Mutations in a minibinder designed against ribosomal protein S18-alanine N-acetyltransferase

The target was ribosomal protein S18-alanine N-acetyltransferase from Alphaproteobacteria.

Target sequence: MKSKKNISISEVGVEGAELLSAIHKEAFYEEHEQQWKEKDFIELFSIPGTVSYLINNAEQPIGFILIRNIQDEAEIITFCILPKWCRNGYATYLLEWVINRLQQQSVKRFFLEVNENNDAAINLYQKCSFKKIGRRKGYYKSHHGAKTDALVMQIQLTD

Starting binder sequence: MARELRIFMFTYQFIDKNGEEHSVKLYAVKKPDESEDDFKKKLKKKIKKSFKRAGKRYGFDPGAVTIDSASFKSALTILN

Modelled complex:
């Protein structure tokens, strides 16, 4: 990936919950029932191993990833880039940065769950070497009431 | 017309009981429709809660925090 001027990534905890909620609501603007409030992020940060990384362009927040890292495993809880900045490689940049950080921390497995119909996210994760390892039937419910499966994807970070 | 959220960053520093220096960055978001008075109340509550959390985590009295801080503003433009 080409270097991006003025890109920075910083760790943000419970003190940034309102900011993360604002980014989340904007990134999921068309999916009102899936938007998380500040209190939801505060509760998530009360769970051991929860950490988030904020990606900024010229000191302006453009997205974040929220993970939980327990022992030798890590899980993506939520991951979003503001719509204005989508399709510019920032999601890939942030995800690769996190993968490298987890490898340095000797984390062995990094996994996620994604809606089977979310082709863009699936392609992003496959580009970053995640593999499909499972499926949870009926895990998601659309606003029309139809259920869809979650794909479980994982990258092995050993060696 | 793009809708704008104003992001305020507040940083404070303190020295814990072991003599170690710590820095905490707090974020607050002001919506366009939020009054200045309501925002100030919210910000004061957030700062107080942040001091309490830091005190519990690092083992000091929240009322003993010495604040050397700078606040930043940045605009997050939300396109309609």
């Amino acid at each position: 990936m080409k270097s991006k001027k003025n890109i920075s990534i910083s760790e943000v905890g419970v003190e940034g919950a309102e900011l993360l909620s604002a980014i989340h609501k904007e990134a999921f603007y068309e999916e009102h029932e899936q938007q998380w409030k500040e209190k939801d992020f505060i509760e998530l940060f009360s769970i051991p191993g929860t950490v988030s990384y904020l990606i900024n362009n010229a000191e302006q927040p453009i997205g974040f990833i929220l993970i939980r890292n327990i022992q030798d495993e890590a899980e993506i809880i939520t991951f979003c880039i503001l719509p204005k900045w989508c399709r510019n490689g920032y999601a890939t940049y942030l995800l690769e940065w996190v993968i490298n950080r987890l490898q340095q921390q000797s984390v062995k497995r990094f996994f996620l769950e994604v809606n089977e119909n979310n082709d863009a996210a699936i392609n992003l994760y496959q580009k970053c070497s995640f593999k499909k390892i499972g499926r949870r039937k009926g895990y998601y419910k659309s606003h029309h009431g139809a259920k869809t499966d979650a794909l479980v994807m994982q990258i092995q970070l050993t060696d | 017309m793009a809708r704008e959220l104003r992001i305020f960053m507040f940083t404070y520093q303190f020295i814990d009981k072991n003599g170690e220096e710590h820095s905490v960055k707090l974020y607050a978001v002001k919506k366009p429709d939020e009054s200045e008075d309501d925002f100030k109340k919210k910000l004061k509550k957030k700062i107080k809660k942040s001091f309490k959390r830091a005190g519990k985590r690092y083992g000091f009295d929240p009322g003993a925090v010495t604040i050397d801080s700078a606040s930043f503003k940045s605009a997050l433009t939300i396109l309609n």

All structures and effects on binding described here came from computational prediction, not from laboratory measurement.

The first design changed binder isoleucine 78 to leucine, at a strand position that had rested against target Glu26. It underperformed the starting sequence in silico. Leu78 gave up Glu26 and only grazed target Leu82, so the shift in side-chain branching may have cost a useful contact. The starting sequence remained the parent sequence.

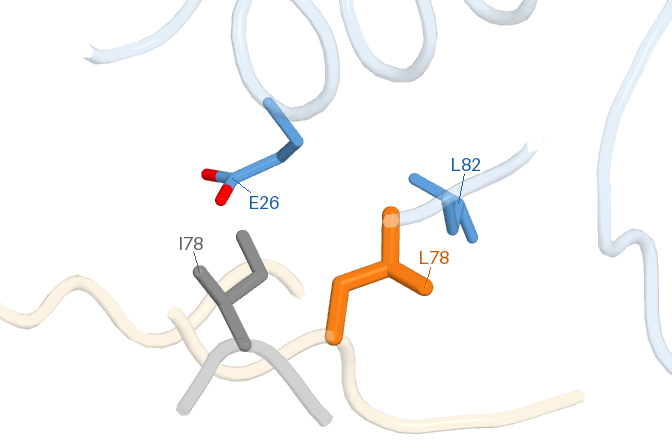
Isoleucine 78 to leucine with target Glu26 and Leu82, showing the old side chain in gray, the new one in orange and target residues in blue. These views use one predicted model apiece and draw its polar contacts as dashes; the discussion ignores those that don't recur across predictions.

In the same strand, binder threonine 77, which had no consistent target contact, was mutated to valine. The calculation favored this design, and it became the parent sequence. Val77 lightly touched target Gln60, Pro61 and Leu82, and binder Leu5 settled against target Ala22. Replacing a hydroxyl with a methyl group probably suited the largely nonpolar proline and leucine.

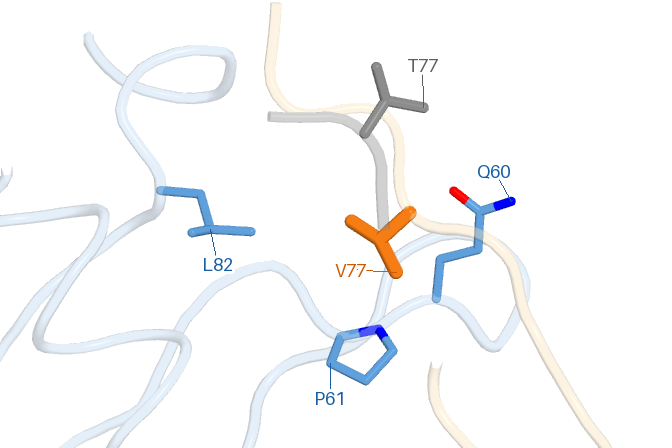
Threonine 77 to valine with target Gln60, Pro61 and Leu82.

Three binder mutations were then combined: lysine 42 to tyrosine, arginine 53 to glutamate and leucine 76 to histidine. Lys42 had formed a salt bridge with target Glu18, Arg53 had bridged to Glu15 and leaned on Val14, and Leu76 had brushed Gln60. The design scored below the parent sequence. Tyr42 lay against Glu18 and hydrogen-bonded to it, His76 still brushed Gln60, and Glu53 lost touch with the target. Binder Val24, Leu26 and Tyr27 all lost contacts with Glu15. Removing positive charge beside an acidic surface was a plausible cause, although no mutation was isolated.

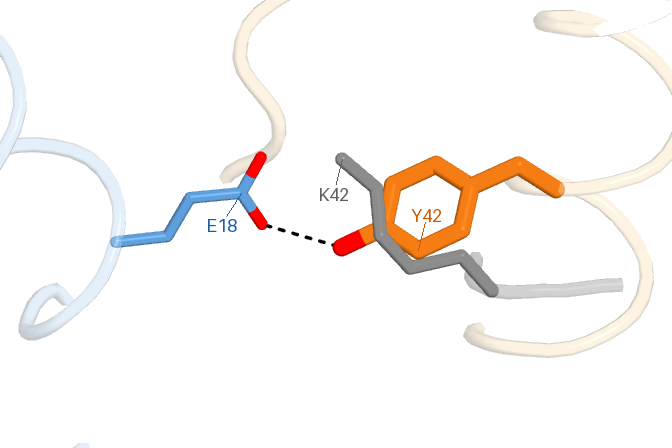
Lysine 42 to tyrosine with target Glu18.

The next design changed binder lysine 25 to asparagine, leucine 26 to histidine and lysine 73 to asparagine. Leu26 had rested on target Glu15, while Lys25 and Lys73 had marginal contacts with Glu15 and Glu59, respectively. Predicted affinity was much lower. Asn25 and His26 kept the same contacts, Asn73 left the target, and binder Leu76 gained a backbone hydrogen bond to target Gln60. These small shifts did not explain so large a drop.

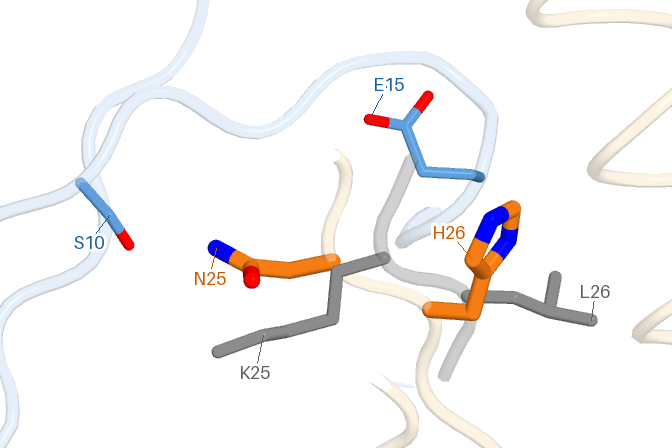
Leucine 26 to histidine and lysine 25 to asparagine with target Ser10 and Glu15.

Binder glycine 55, a helix residue with no lasting target contact, was mutated to lysine. The design scored about level with the parent sequence, which was retained. Lys55 also stayed clear of the target, although binder Val77 sat more firmly against target Gln60. The added charge presumably lay too far from the interface to matter.

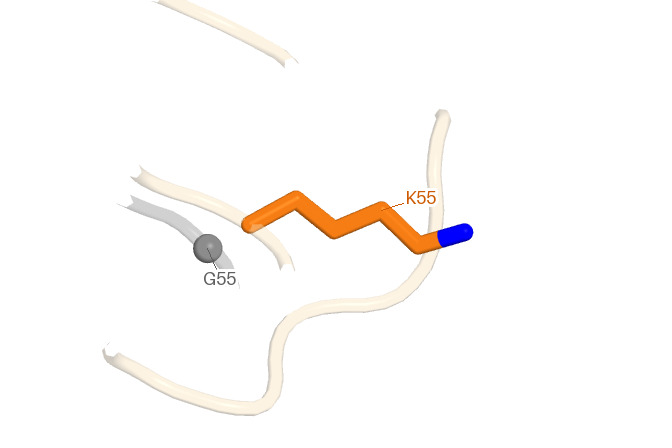
Glycine 55 to lysine, with no target residue near enough to be drawn.

Another design changed binder tyrosine 27 to lysine. This strand residue had lain against target Val12, Gly16, Leu19 and Leu54, and its backbone had hydrogen-bonded to that of Glu15. The calculation strongly disfavored the mutation. No reliable binding mode emerged, so new contacts could not be assigned. A flexible, charged side chain was probably a poor substitute for an aromatic ring on this hydrophobic patch.

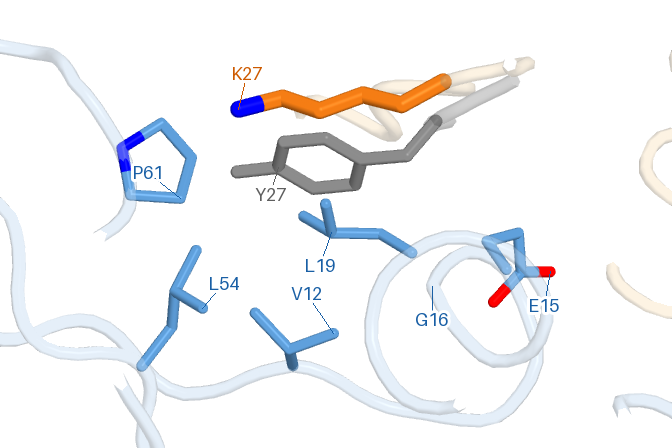
Tyrosine 27 to lysine, overlaid on the parent sequence's pose, with target Val12, Glu15, Gly16, Leu19, Leu54 and Pro61.

The neighboring binder residue, leucine 26, which rested on target Glu15, was mutated to tyrosine. This design underperformed the parent sequence in silico. Tyr26 maintained the Glu15 contact, but binder Lys46 no longer lay closely against target Glu18. The larger ring may have disturbed the fit of the binder's adjacent strand and helix.

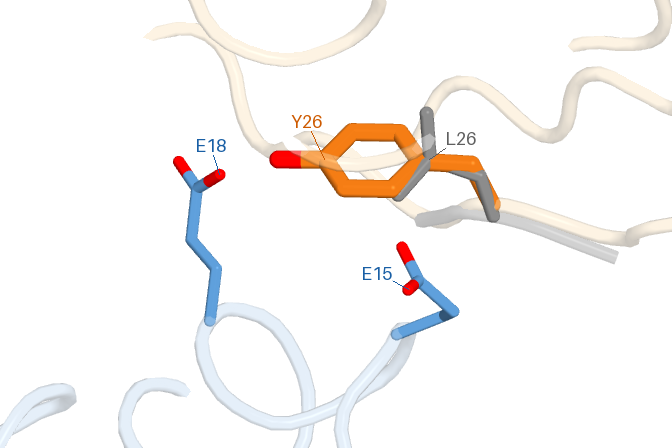
Leucine 26 to tyrosine with target Glu15 and Glu18.

Binder lysine 42 to arginine, arginine 53 to isoleucine and leucine 76 to methionine were tested together. The original residues had contacted target Glu18, Val14 and Glu15, and Gln60, respectively. Predicted affinity was lower than for the parent sequence. Arg42 preserved the Glu18 salt bridge, the Met76 backbone hydrogen-bonded to Gln60, and binder Leu5 reached target Glu26. However, Ile53 disengaged, binder Val24 and Leu26 left Glu15, and Tyr27 left target Val12. The shared loss of Arg53 might explain the resemblance to the earlier design carrying Glu53.

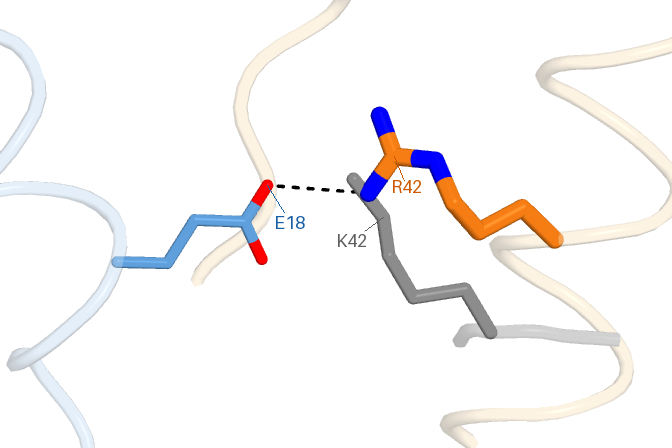
Lysine 42 to arginine with target Glu18.

Binder valine 24, another strand residue lying against target Glu15, was changed to lysine. The design scored far below the parent sequence. Lys24 made no stable target contact, and binder Arg53 lost its salt bridge to Glu15, while Leu76 and Val77 engaged target Gln60 more closely. Despite the nearby acid, this position seemed to need a branched nonpolar side chain more than a positive charge.

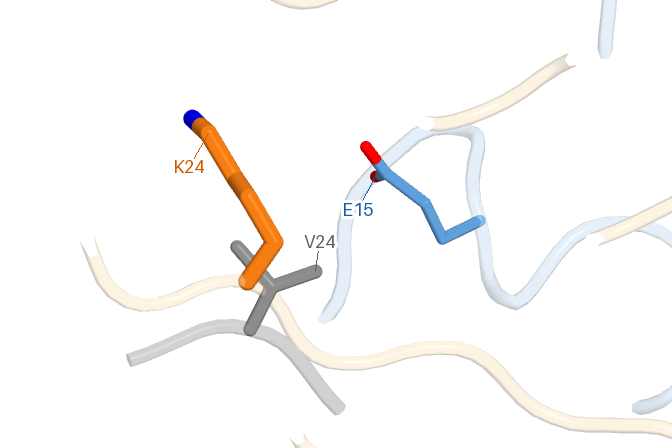
Valine 24 to lysine with target Glu15.

A further design changed binder tyrosine 27 to serine, at the position covering target Val12, Gly16, Leu19 and Leu54. It underperformed by a wide margin in silico, and the complex could not be modelled with confidence. Serine is small and uncharged, so this result and the lysine result together pointed to loss of the large ring as the likely common cause.

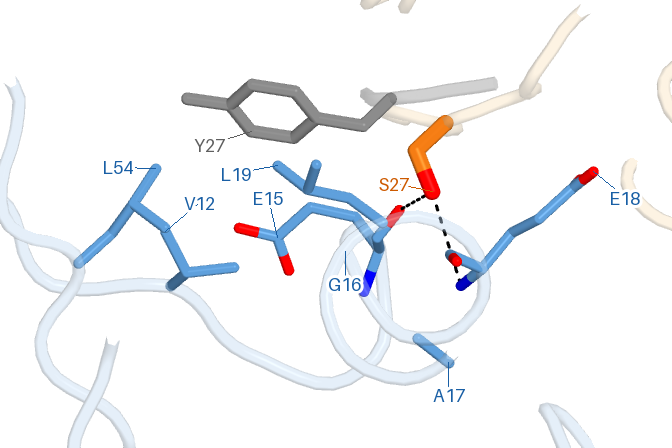
Tyrosine 27 to serine with target Val12, Glu15, Gly16, Ala17, Glu18, Leu19 and Leu54.

Binder lysine 25 to tyrosine, alanine 28 to methionine and serine 50 to asparagine formed the next combination. Lys25 and Ser50 had grazed target Glu15, and Ala28 had grazed Glu18. Predicted affinity fell sharply. Tyr25 and Met28 kept those faint contacts, whereas Asn50 made none. Binder Tyr27 moved against Glu15 and Ala75 against target Gln60, but Val24 and Leu26 lost Glu15, and Lys46 loosened against Glu18. The added bulk may collectively have shifted the binder.

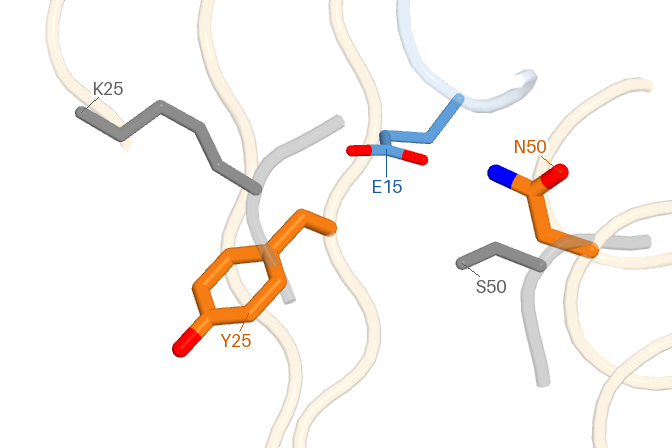
Serine 50 to asparagine and lysine 25 to tyrosine with target Glu15.

The following design changed binder serine 50 to valine, arginine 53 to isoleucine and leucine 76 to histidine. Ser50 had bordered target Glu15, Arg53 had engaged Val14 and Glu15, and Leu76 had brushed Gln60. It was heavily disfavored by the calculation. Ile53 retained Val14 and His76 stayed near Gln60, but neither Val50 nor Ile53 held Glu15. Depriving that carboxylate of polar partners was a likely cost, though the individual effects were not separated.

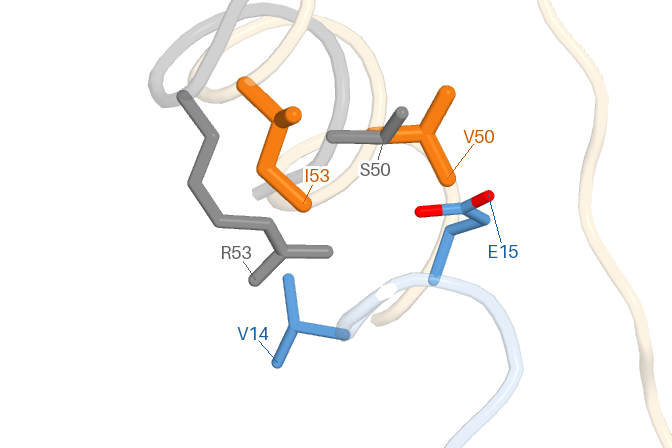
Arginine 53 to isoleucine and serine 50 to valine with target Val14 and Glu15.

Binder leucine 26 to histidine was then examined alone, replacing the aliphatic contact with target Glu15. This design scored well below the parent sequence. His26 only skimmed Glu15, which also lost its backbone hydrogen bond to binder Tyr27 and its salt bridge to Arg53. Leucine apparently supported this network better than either ring, and this mutation could have accounted for the earlier drop with the two asparagines.

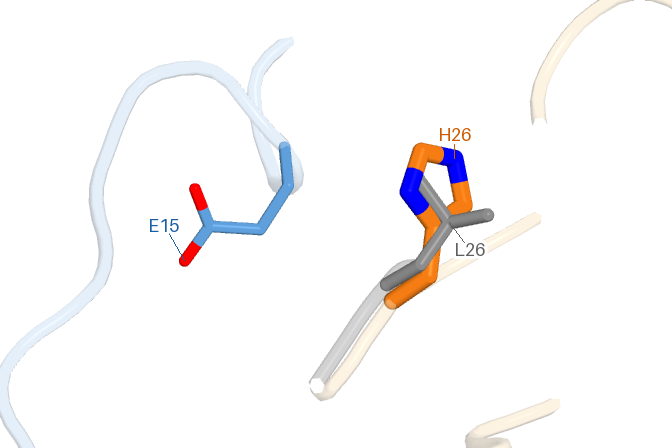
Leucine 26 to histidine with target Glu15.

Binder lysine 46 to tyrosine was combined with arginine 53 to lysine and lysine 73 to alanine. Lys46 had formed salt bridges with target Glu18 and Glu38, Arg53 had engaged Val14 and Glu15, and Lys73 had lightly touched Glu59. Predicted affinity was far lower, and no dependable pose was obtained. Tyrosine could not have replaced the ionic contacts of Lys46, but the other mutations may also have contributed.

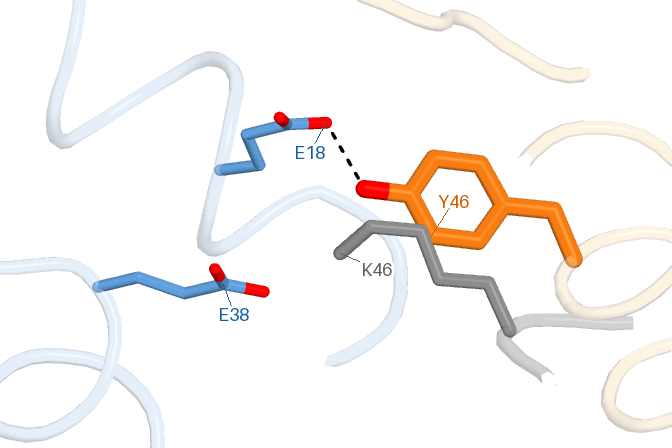
Lysine 46 to tyrosine with target Glu18 and Glu38.

Another combination changed binder histidine 22 to lysine, alanine 75 to leucine and isoleucine 78 to leucine. His22 and Ala75 had no regular target contacts, and Ile78 by this stage only grazed target Lys84. The design outperformed the parent sequence in silico and replaced it. Lys22 remained out of contact, Leu75 lightly met target Glu59 and Pro61, and Leu78 stayed near Lys84. Extra nonpolar surface near Pro61 or added positive charge may have helped, but no single mutation could be credited. Leu78, disfavored alone earlier, no longer had a Glu26 contact to lose.

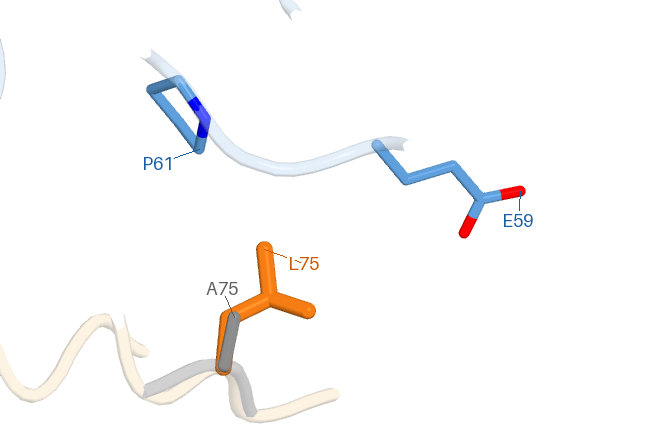
Alanine 75 to leucine with target Glu59 and Pro61.

In this new parent sequence, binder valine 24, which lay against target Glu15, was mutated to isoleucine. Predicted affinity was essentially unchanged, and the mutation was not carried forward. Ile24 preserved the Glu15 contact, consistent with a position that accepted a similar branched side chain but gained nothing from its extra carbon.

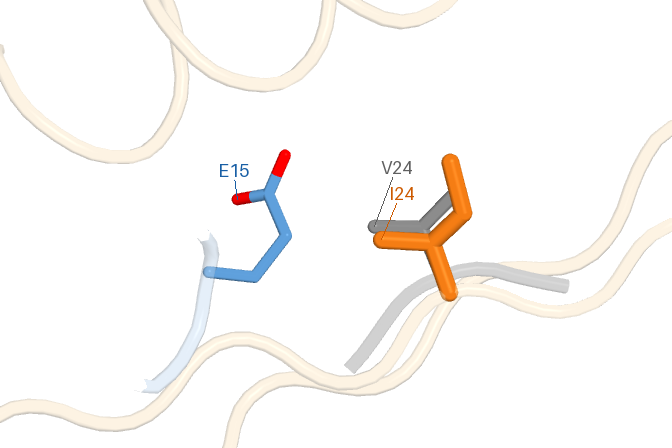
Valine 24 to isoleucine with target Glu15.

The best design overall carried histidine 22 to lysine, alanine 75 to leucine, threonine 77 to valine and isoleucine 78 to leucine. It scored far above the starting sequence in silico, with a confidently predicted interface.

Final binder sequence: MARELRIFMFTYQFIDKNGEEKSVKLYAVKKPDESEDDFKKKLKKKIKKSFKRAGKRYGFDPGAVTIDSASFKSLLVLLN

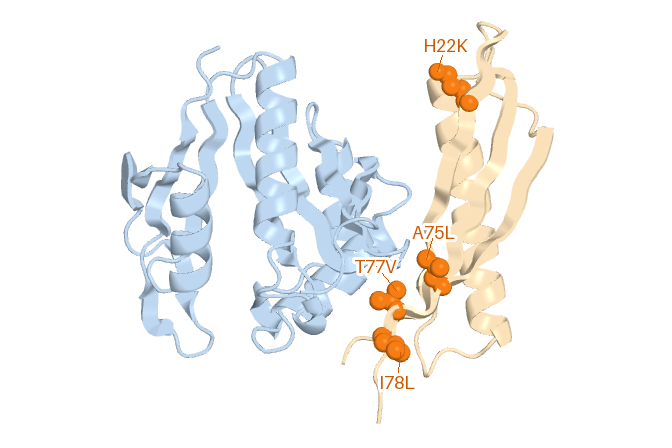
The final complex, with the target in pale blue, the binder in pale orange and side chains that differ from the start as orange spheres.

Overall, the predictions favored a binder that covered the target's hydrophobic patch and supplied partners for the surrounding glutamates. Binder position 27 called for a large ring over target Val12, Gly16 and Leu19, with Ile7 and Val29 also contacting Leu19. Beside target Glu15, the calculation preferred valine or isoleucine at binder position 24 and leucine at 26. On the binder helix, the favored set was Lys42 and Lys46 facing target Glu18, with Lys46 also reaching Glu38, and Ser50 and Arg53 facing Glu15, although these positions were varied only in combination. The gains accompanied more nonpolar side chains at binder positions 77 and, less certainly, 75, near target Pro61. The predictions argued against lysine or serine at 27, lysine at 24, rings at 26, and combinations that removed the helix's charged and polar partners for the target's glutamates.